# A nanobody against a gammaproteobacterial cupin

The starting design was a 116-residue nanobody that met its target, a cupin from Gammaproteobacteria, with all three binding loops (CDRs) and a little framework. The target sequence may represent one domain of that protein.

Target: MSIFHPERLPDLELVGYLHRWCVIPRSRGKNQYLHHILSGDEPVFHDHPWDFRSLILSGGYTEMTPEGPVERNPGDVYDKTATDLHYIATVKPDTWTMIFTGPTIRDWGFQIDGQWIAHEAYENRPLTAITRNGYDHDSM

Starting nanobody: QVQLQESGGGLVQAGGSLRLSCVASGRSIFLRRMVWFRQAPGKERKFVAAIGIFGTEYAESVKGRFTISRDNAKNTVHLQMNSLKPEDTAVYYCHSFLSGGTEQYWGKGTQVTVSS

Numbering runs sequentially along each chain and follows no antibody scheme. The binder's CDR1 lay against the target's F110, Y122 and E123, and CDR2 against the target's E42 and P43. CDR3 reached from the target's L12 to Y17 stretch across to its W108 and F110, and also touched its C-terminal tail.

All structures and changes in binding were computed, and none was confirmed by measurement. Each variant carried one edit to the binder and was compared with the incumbent, the best design up to that point.

## Position 98 in CDR3

L98K put a positive charge in place of a leucine that packed against the target's W108, F110, Y122 and E123. The edit was predicted to weaken binding and was dropped. The model could not place the variant reliably. Burying a charge among three aromatic rings was probably costly, even with a glutamate nearby.

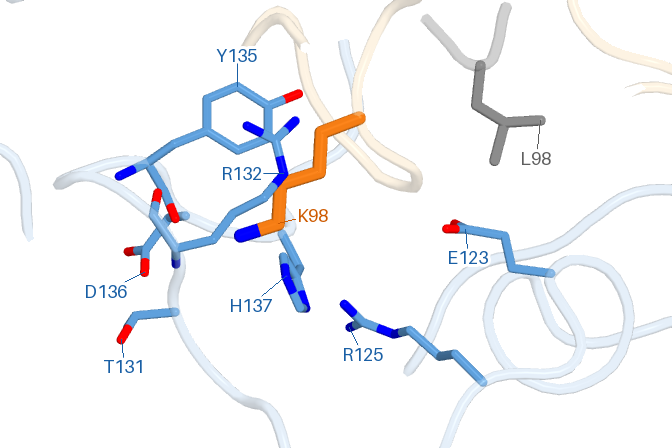
L98K laid onto the earlier pose near target E123, R125 and H137, with the old side chain gray, the new one orange and target residues blue. Each close-up shows one of several predicted models, with close polar atoms joined by dashes; the description keeps to bonds found in a majority of the models.

L98E tried the opposite charge in place of the same leucine. Computed binding went down, and L98 stayed. Again no dependable pose emerged. Since both charges fared poorly, the loss of nonpolar packing was a likelier cause than the sign of the charge.

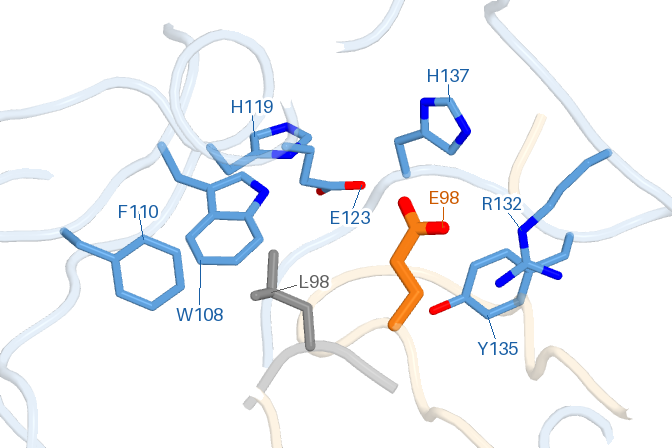
L98E laid onto the earlier pose, with target W108, F110, H119 and E123.

L98Q offered that aromatic patch a polar but neutral amide. This variant was less likely to bind, by the model, and was set aside. Its placement was also uncertain. Together, the three edits suggested that the site preferred a hydrocarbon side chain to a polar one, charged or not.

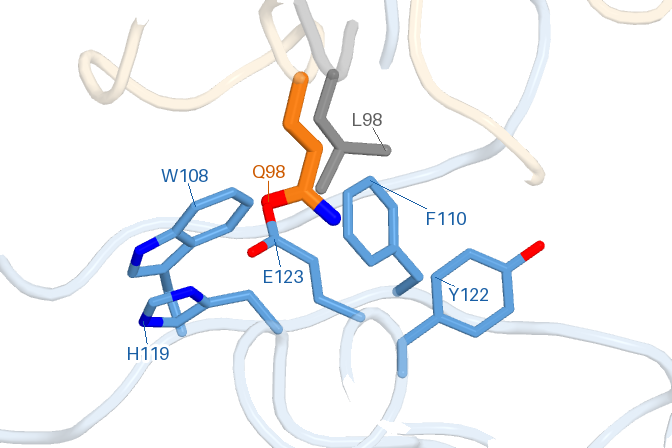
L98Q with target W108, F110, H119, Y122 and E123.

## The CDR1 loop

R32H replaced an arginine that formed a salt bridge with the target's E123. It was predicted to strengthen binding and became the incumbent. H32 made no lasting contact with the target, but the binder's E103 no longer sat close to the like-charged target E123. Relief of that repulsion may have helped, though the contacts did not fully explain the gain.

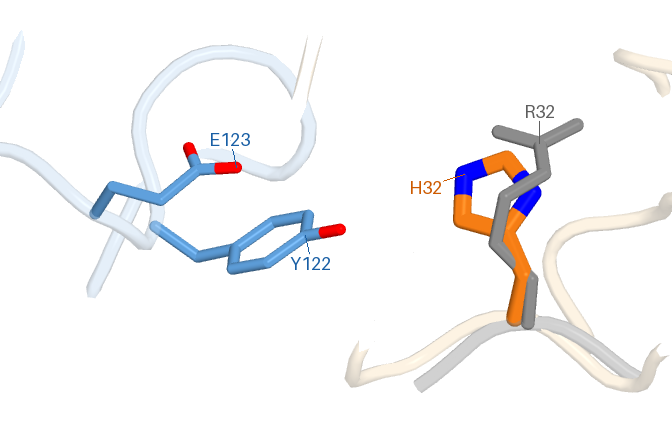
R32H with target Y122 and E123.

L31V shortened the neighboring leucine, which rested on the target's F110 and Y122. The edit was computed to be favorable and was carried forward with R32H. The pose shifted, and V31 packed on the target's Y122 and E123. The binder's H32 gained a hydrogen bond to target E123, and its L98 packed on target Y122. The smaller side chain may have let the loop settle more comfortably.

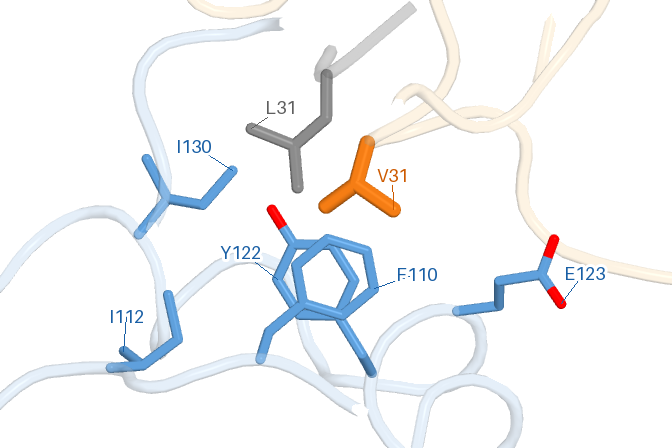
L31V with target F110, I112, Y122 and E123.

## CDR3 from position 97 to 104

G100P put a rigid ring in place of a glycine whose backbone hydrogen-bonded to the target's Y17. It was predicted to destabilize the complex severely and was rejected. No convincing pose was found. Proline lacks a backbone NH and cannot adopt many of glycine's conformations, and either limitation could have disrupted the bond.

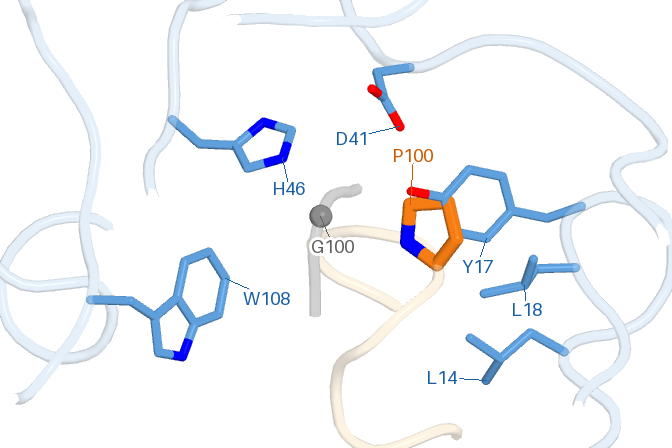
G100P laid onto the earlier pose, with target Y17, D41, H46 and W108.

G101S added a small side chain to the next glycine, which only grazed the target's L14, Y17 and W108. Computed binding fell, so the glycine was kept. S101 did pack on target W108, but the added contact apparently did not make up for crowding or a change in the loop's preferred shape.

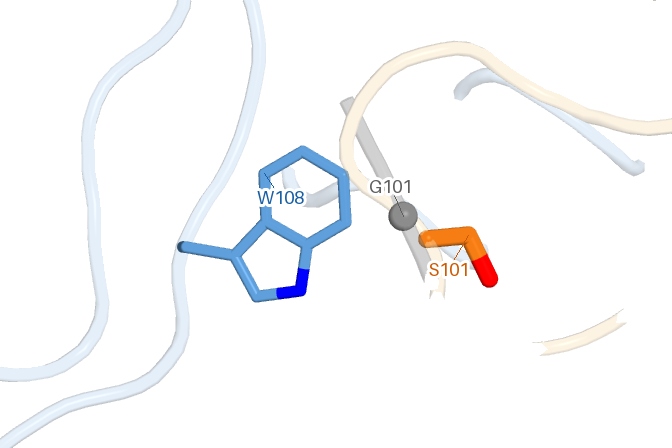
G101S with target W108.

T102D exchanged a threonine that lay on the target's L12 for an acidic residue. The edit was computed to be unfavorable and was not retained. D102 formed salt bridges with the target's R20 and R26 but gave up the leucine contact. Ion pairs must repay the cost of stripping water from their charges, and these may have been worth less than the packing they replaced.

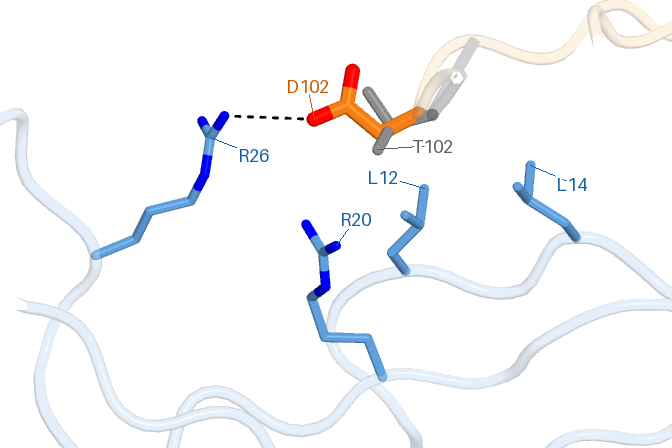
T102D with target L12, L14, R20 and R26.

F97L swapped a phenylalanine that packed on the target's Y17 for a smaller aliphatic residue. It was predicted to stabilize the complex and joined R32H + L31V in the incumbent. L97 touched both L14 and Y17 of the target, and the pose shifted again. The binder's V31 moved from target Y122 and E123 to F110, and its H32 lost the bond to target E123. Binder S28 now met target Y122, and binder I53 met target V44. Leucine probably fitted this site better than a flat ring, though the wider rearrangement may have contributed.

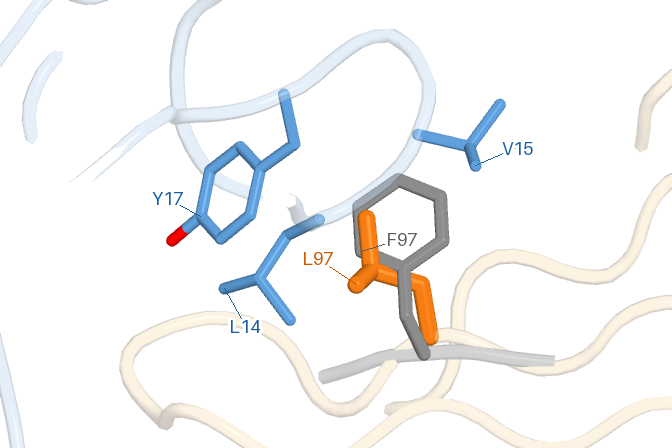
F97L with target L14, V15 and Y17, the old binder laid onto the new pose.

Q104M replaced a glutamine that hydrogen-bonded to the backbone of the target's E13 and V15 and packed on its L14. Computed binding went down sharply, and Q104 stayed. M104 packed on target E13 and L14 but made neither hydrogen bond, and the binder's W106 lost contact with target V15. A new salt bridge from binder R27 to target E120 did not compensate. The amide's pairing with the target backbone was probably the important loss.

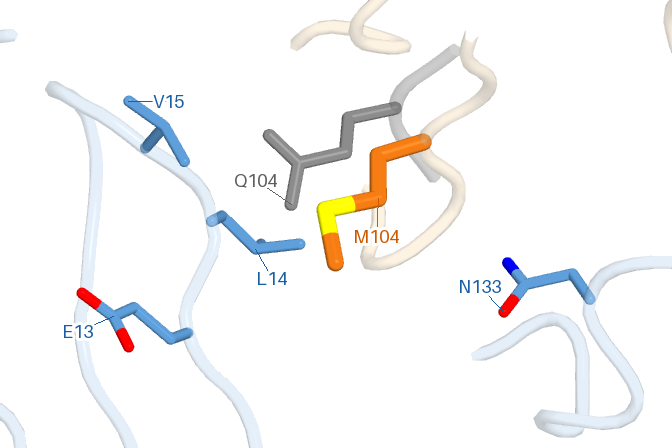
Q104M with target E13, L14, V15 and N133.

E103M removed the charge from a glutamate that only brushed the target's H119. The variant was less likely to bind, by the model, and was discarded. M103 made only marginal contact with target L14, but the pose shifted. Binder V31 returned from target F110 to Y122, binder H32 and L98 engaged target E123, and binder S28 left target Y122. This partly undid the rearrangement seen with F97L, which may account for the decline better than any contact at 103 itself.

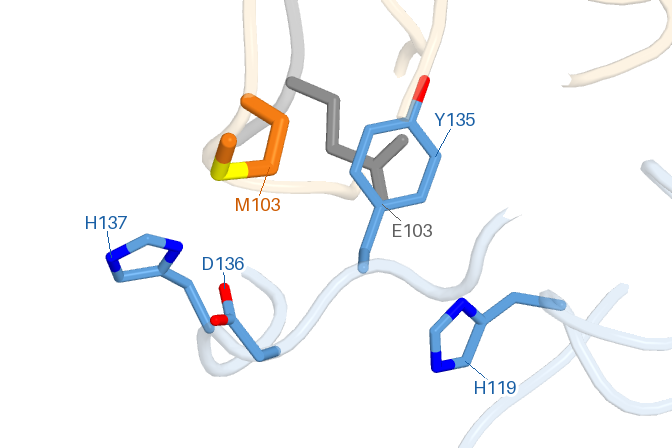
E103M with target H119, Y135, D136 and H137.

L97W put the largest aromatic side chain in place of the leucine lying on the target's L14 and Y17. It was predicted to weaken binding greatly, so L97 remained. W97 touched the same two residues, but the pose shifted and the binder's G100 lost its backbone hydrogen bond to target Y17. New packing of binder F30 on target L127 and I130, and of binder V31 on target Y122, did not offset this. With leucine ahead of both phenylalanine and tryptophan, the site seemed to have limited room.

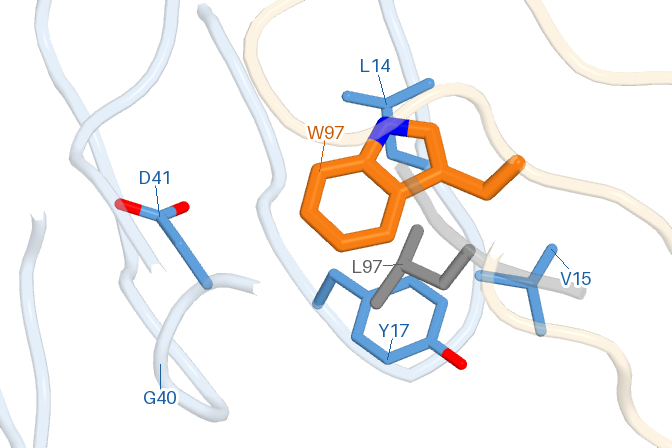
L97W with target L14, V15, Y17 and D41.

Q104R brought a long, positive side chain to the position where glutamine bonded to the backbone of target E13 and V15. The edit was computed to be highly unfavorable and was dropped. The model settled on no trustworthy pose. Arginine donates hydrogen bonds, but it probably could not mimic a shorter amide that both donates and accepts them.

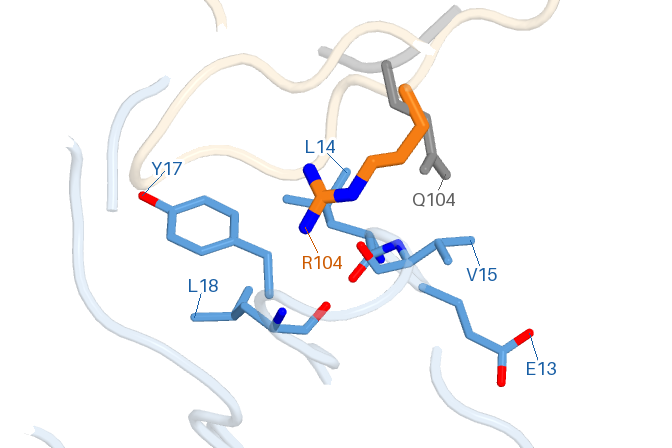
Q104R laid onto the earlier pose, with target E13, L14, V15 and Y17.

L98I moved the branch point of a leucine that by then packed on the target's W108, F110 and H119. Computed binding was essentially unchanged, and the incumbent kept L98. I98 packed only on target F110. Isoleucine was tolerated where lysine, glutamate and glutamine had not been in the starting design, suggesting that nonpolar character mattered more than exact shape.

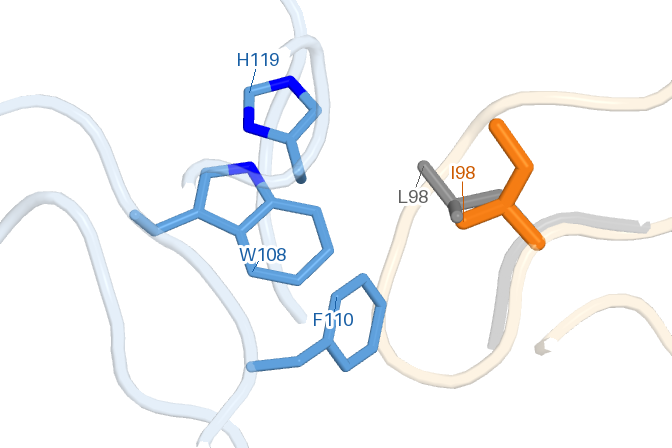
L98I with target W108, F110 and H119.

G101K placed a long, charged side chain on a glycine that lightly touched the target's L14, Y17, W108 and D138 to M140. The variant was far less likely to bind, by the model, and was rejected. It could not be positioned with confidence. As serine had already been unfavorable here, the position probably needed glycine's small size or backbone freedom.

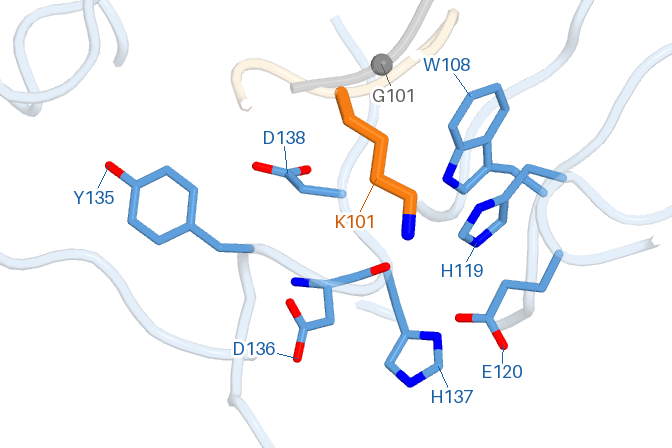
G101K laid onto the earlier pose, with target W108, H119, E120 and D138.

## CDR2 and CDR3 beside the target's D41 to H46 loop

F54K replaced a CDR2 phenylalanine that packed on the target's P43. Computed binding went up, and the edit entered the incumbent. K54 still packed on that proline, as lysine's hydrocarbon stem allows, and the binder's V31 gained contact with target V44. A positive charge may have suited the nearby target D41 and E42, although no salt bridge from K54 appeared.

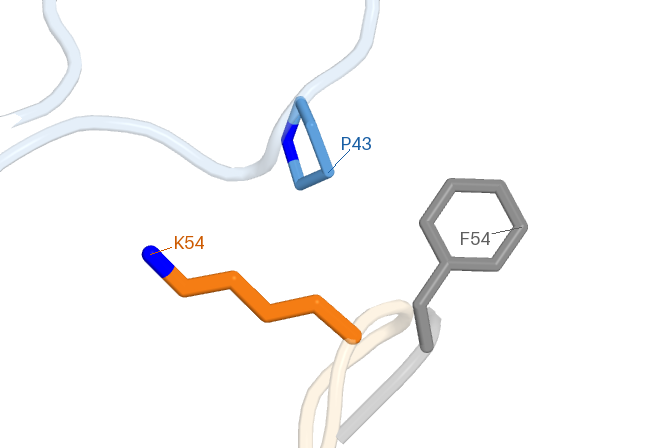
F54K with target P43.

G100P was tried again, now with F97L + F54K present and the glycine still bonded through its backbone to target Y17. It was predicted to destabilize the complex strongly and was not kept. This time a pose emerged, with P100 packed on the target's D41, H46 and F110, and binder S99 on target Y17. The backbone hydrogen bond was gone, which suggested that extra packing could not replace it.

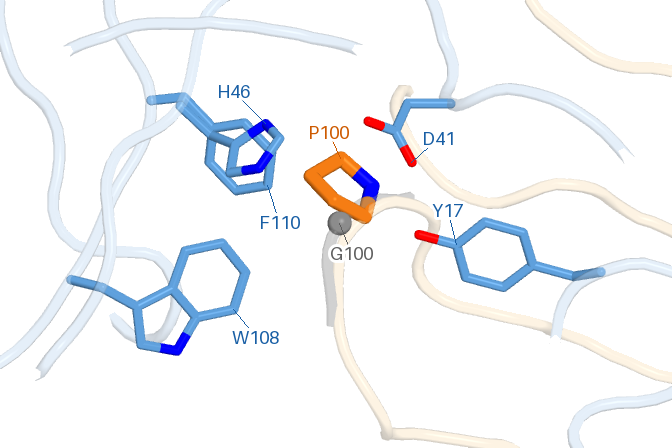
G100P with target Y17, D41, H46, W108 and F110.

## The interface as a whole

The best design carried L31V + R32H + F54K + F97L. It was predicted to bind far better than the starting nanobody, with a confidently modelled interface.

Final nanobody: QVQLQESGGGLVQAGGSLRLSCVASGRSIFVHRMVWFRQAPGKERKFVAAIGIKGTEYAESVKGRFTISRDNAKNTVHLQMNSLKPEDTAVYYCHSLLSGGTEQYWGKGTQVTVSS

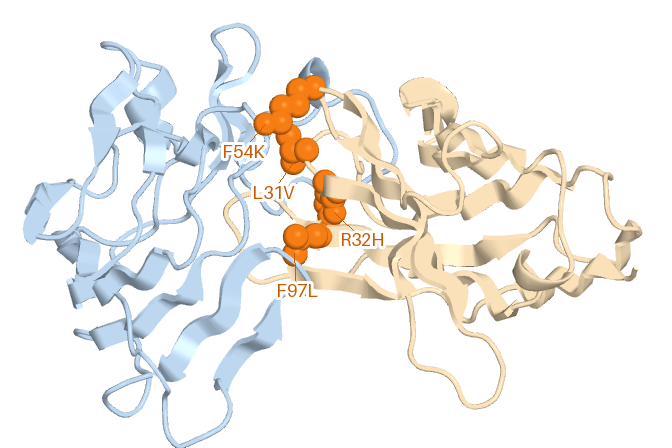
The whole final complex, with the target pale blue, the binder pale orange and the side chains that differ from the start as orange spheres.

The predictions favored a binder that combined compact nonpolar packing with specific hydrogen bonds. In CDR3, that meant leucine at 97 against the target's L14 and Y17, and leucine or isoleucine at 98 on the aromatic patch around target F110. They favored glycine at 100 for its backbone bond to target Y17, glycine at 101, threonine at 102 on target L12, and glutamine at 104 paired with the backbone of target E13 and V15.

In the other loops, they favored valine at 31 against the target's V44 and F110, histidine over arginine at 32, and lysine over phenylalanine at 54 on target P43. Binder I53 and S99 hydrogen-bonded to target E42, binder F30 packed on target I112, and framework F37 and W106 covered target V15, though none of these five was varied.

The predictions argued against polar residues at binder position 98, large rings at 97, proline at 100, side chains at 101, aspartate at 102, methionine at 103 and replacement of the amide at 104. Above all, they favored keeping the hydrogen bonds along the target's E13 to Y17 stretch over trading them for extra packing or salt bridges.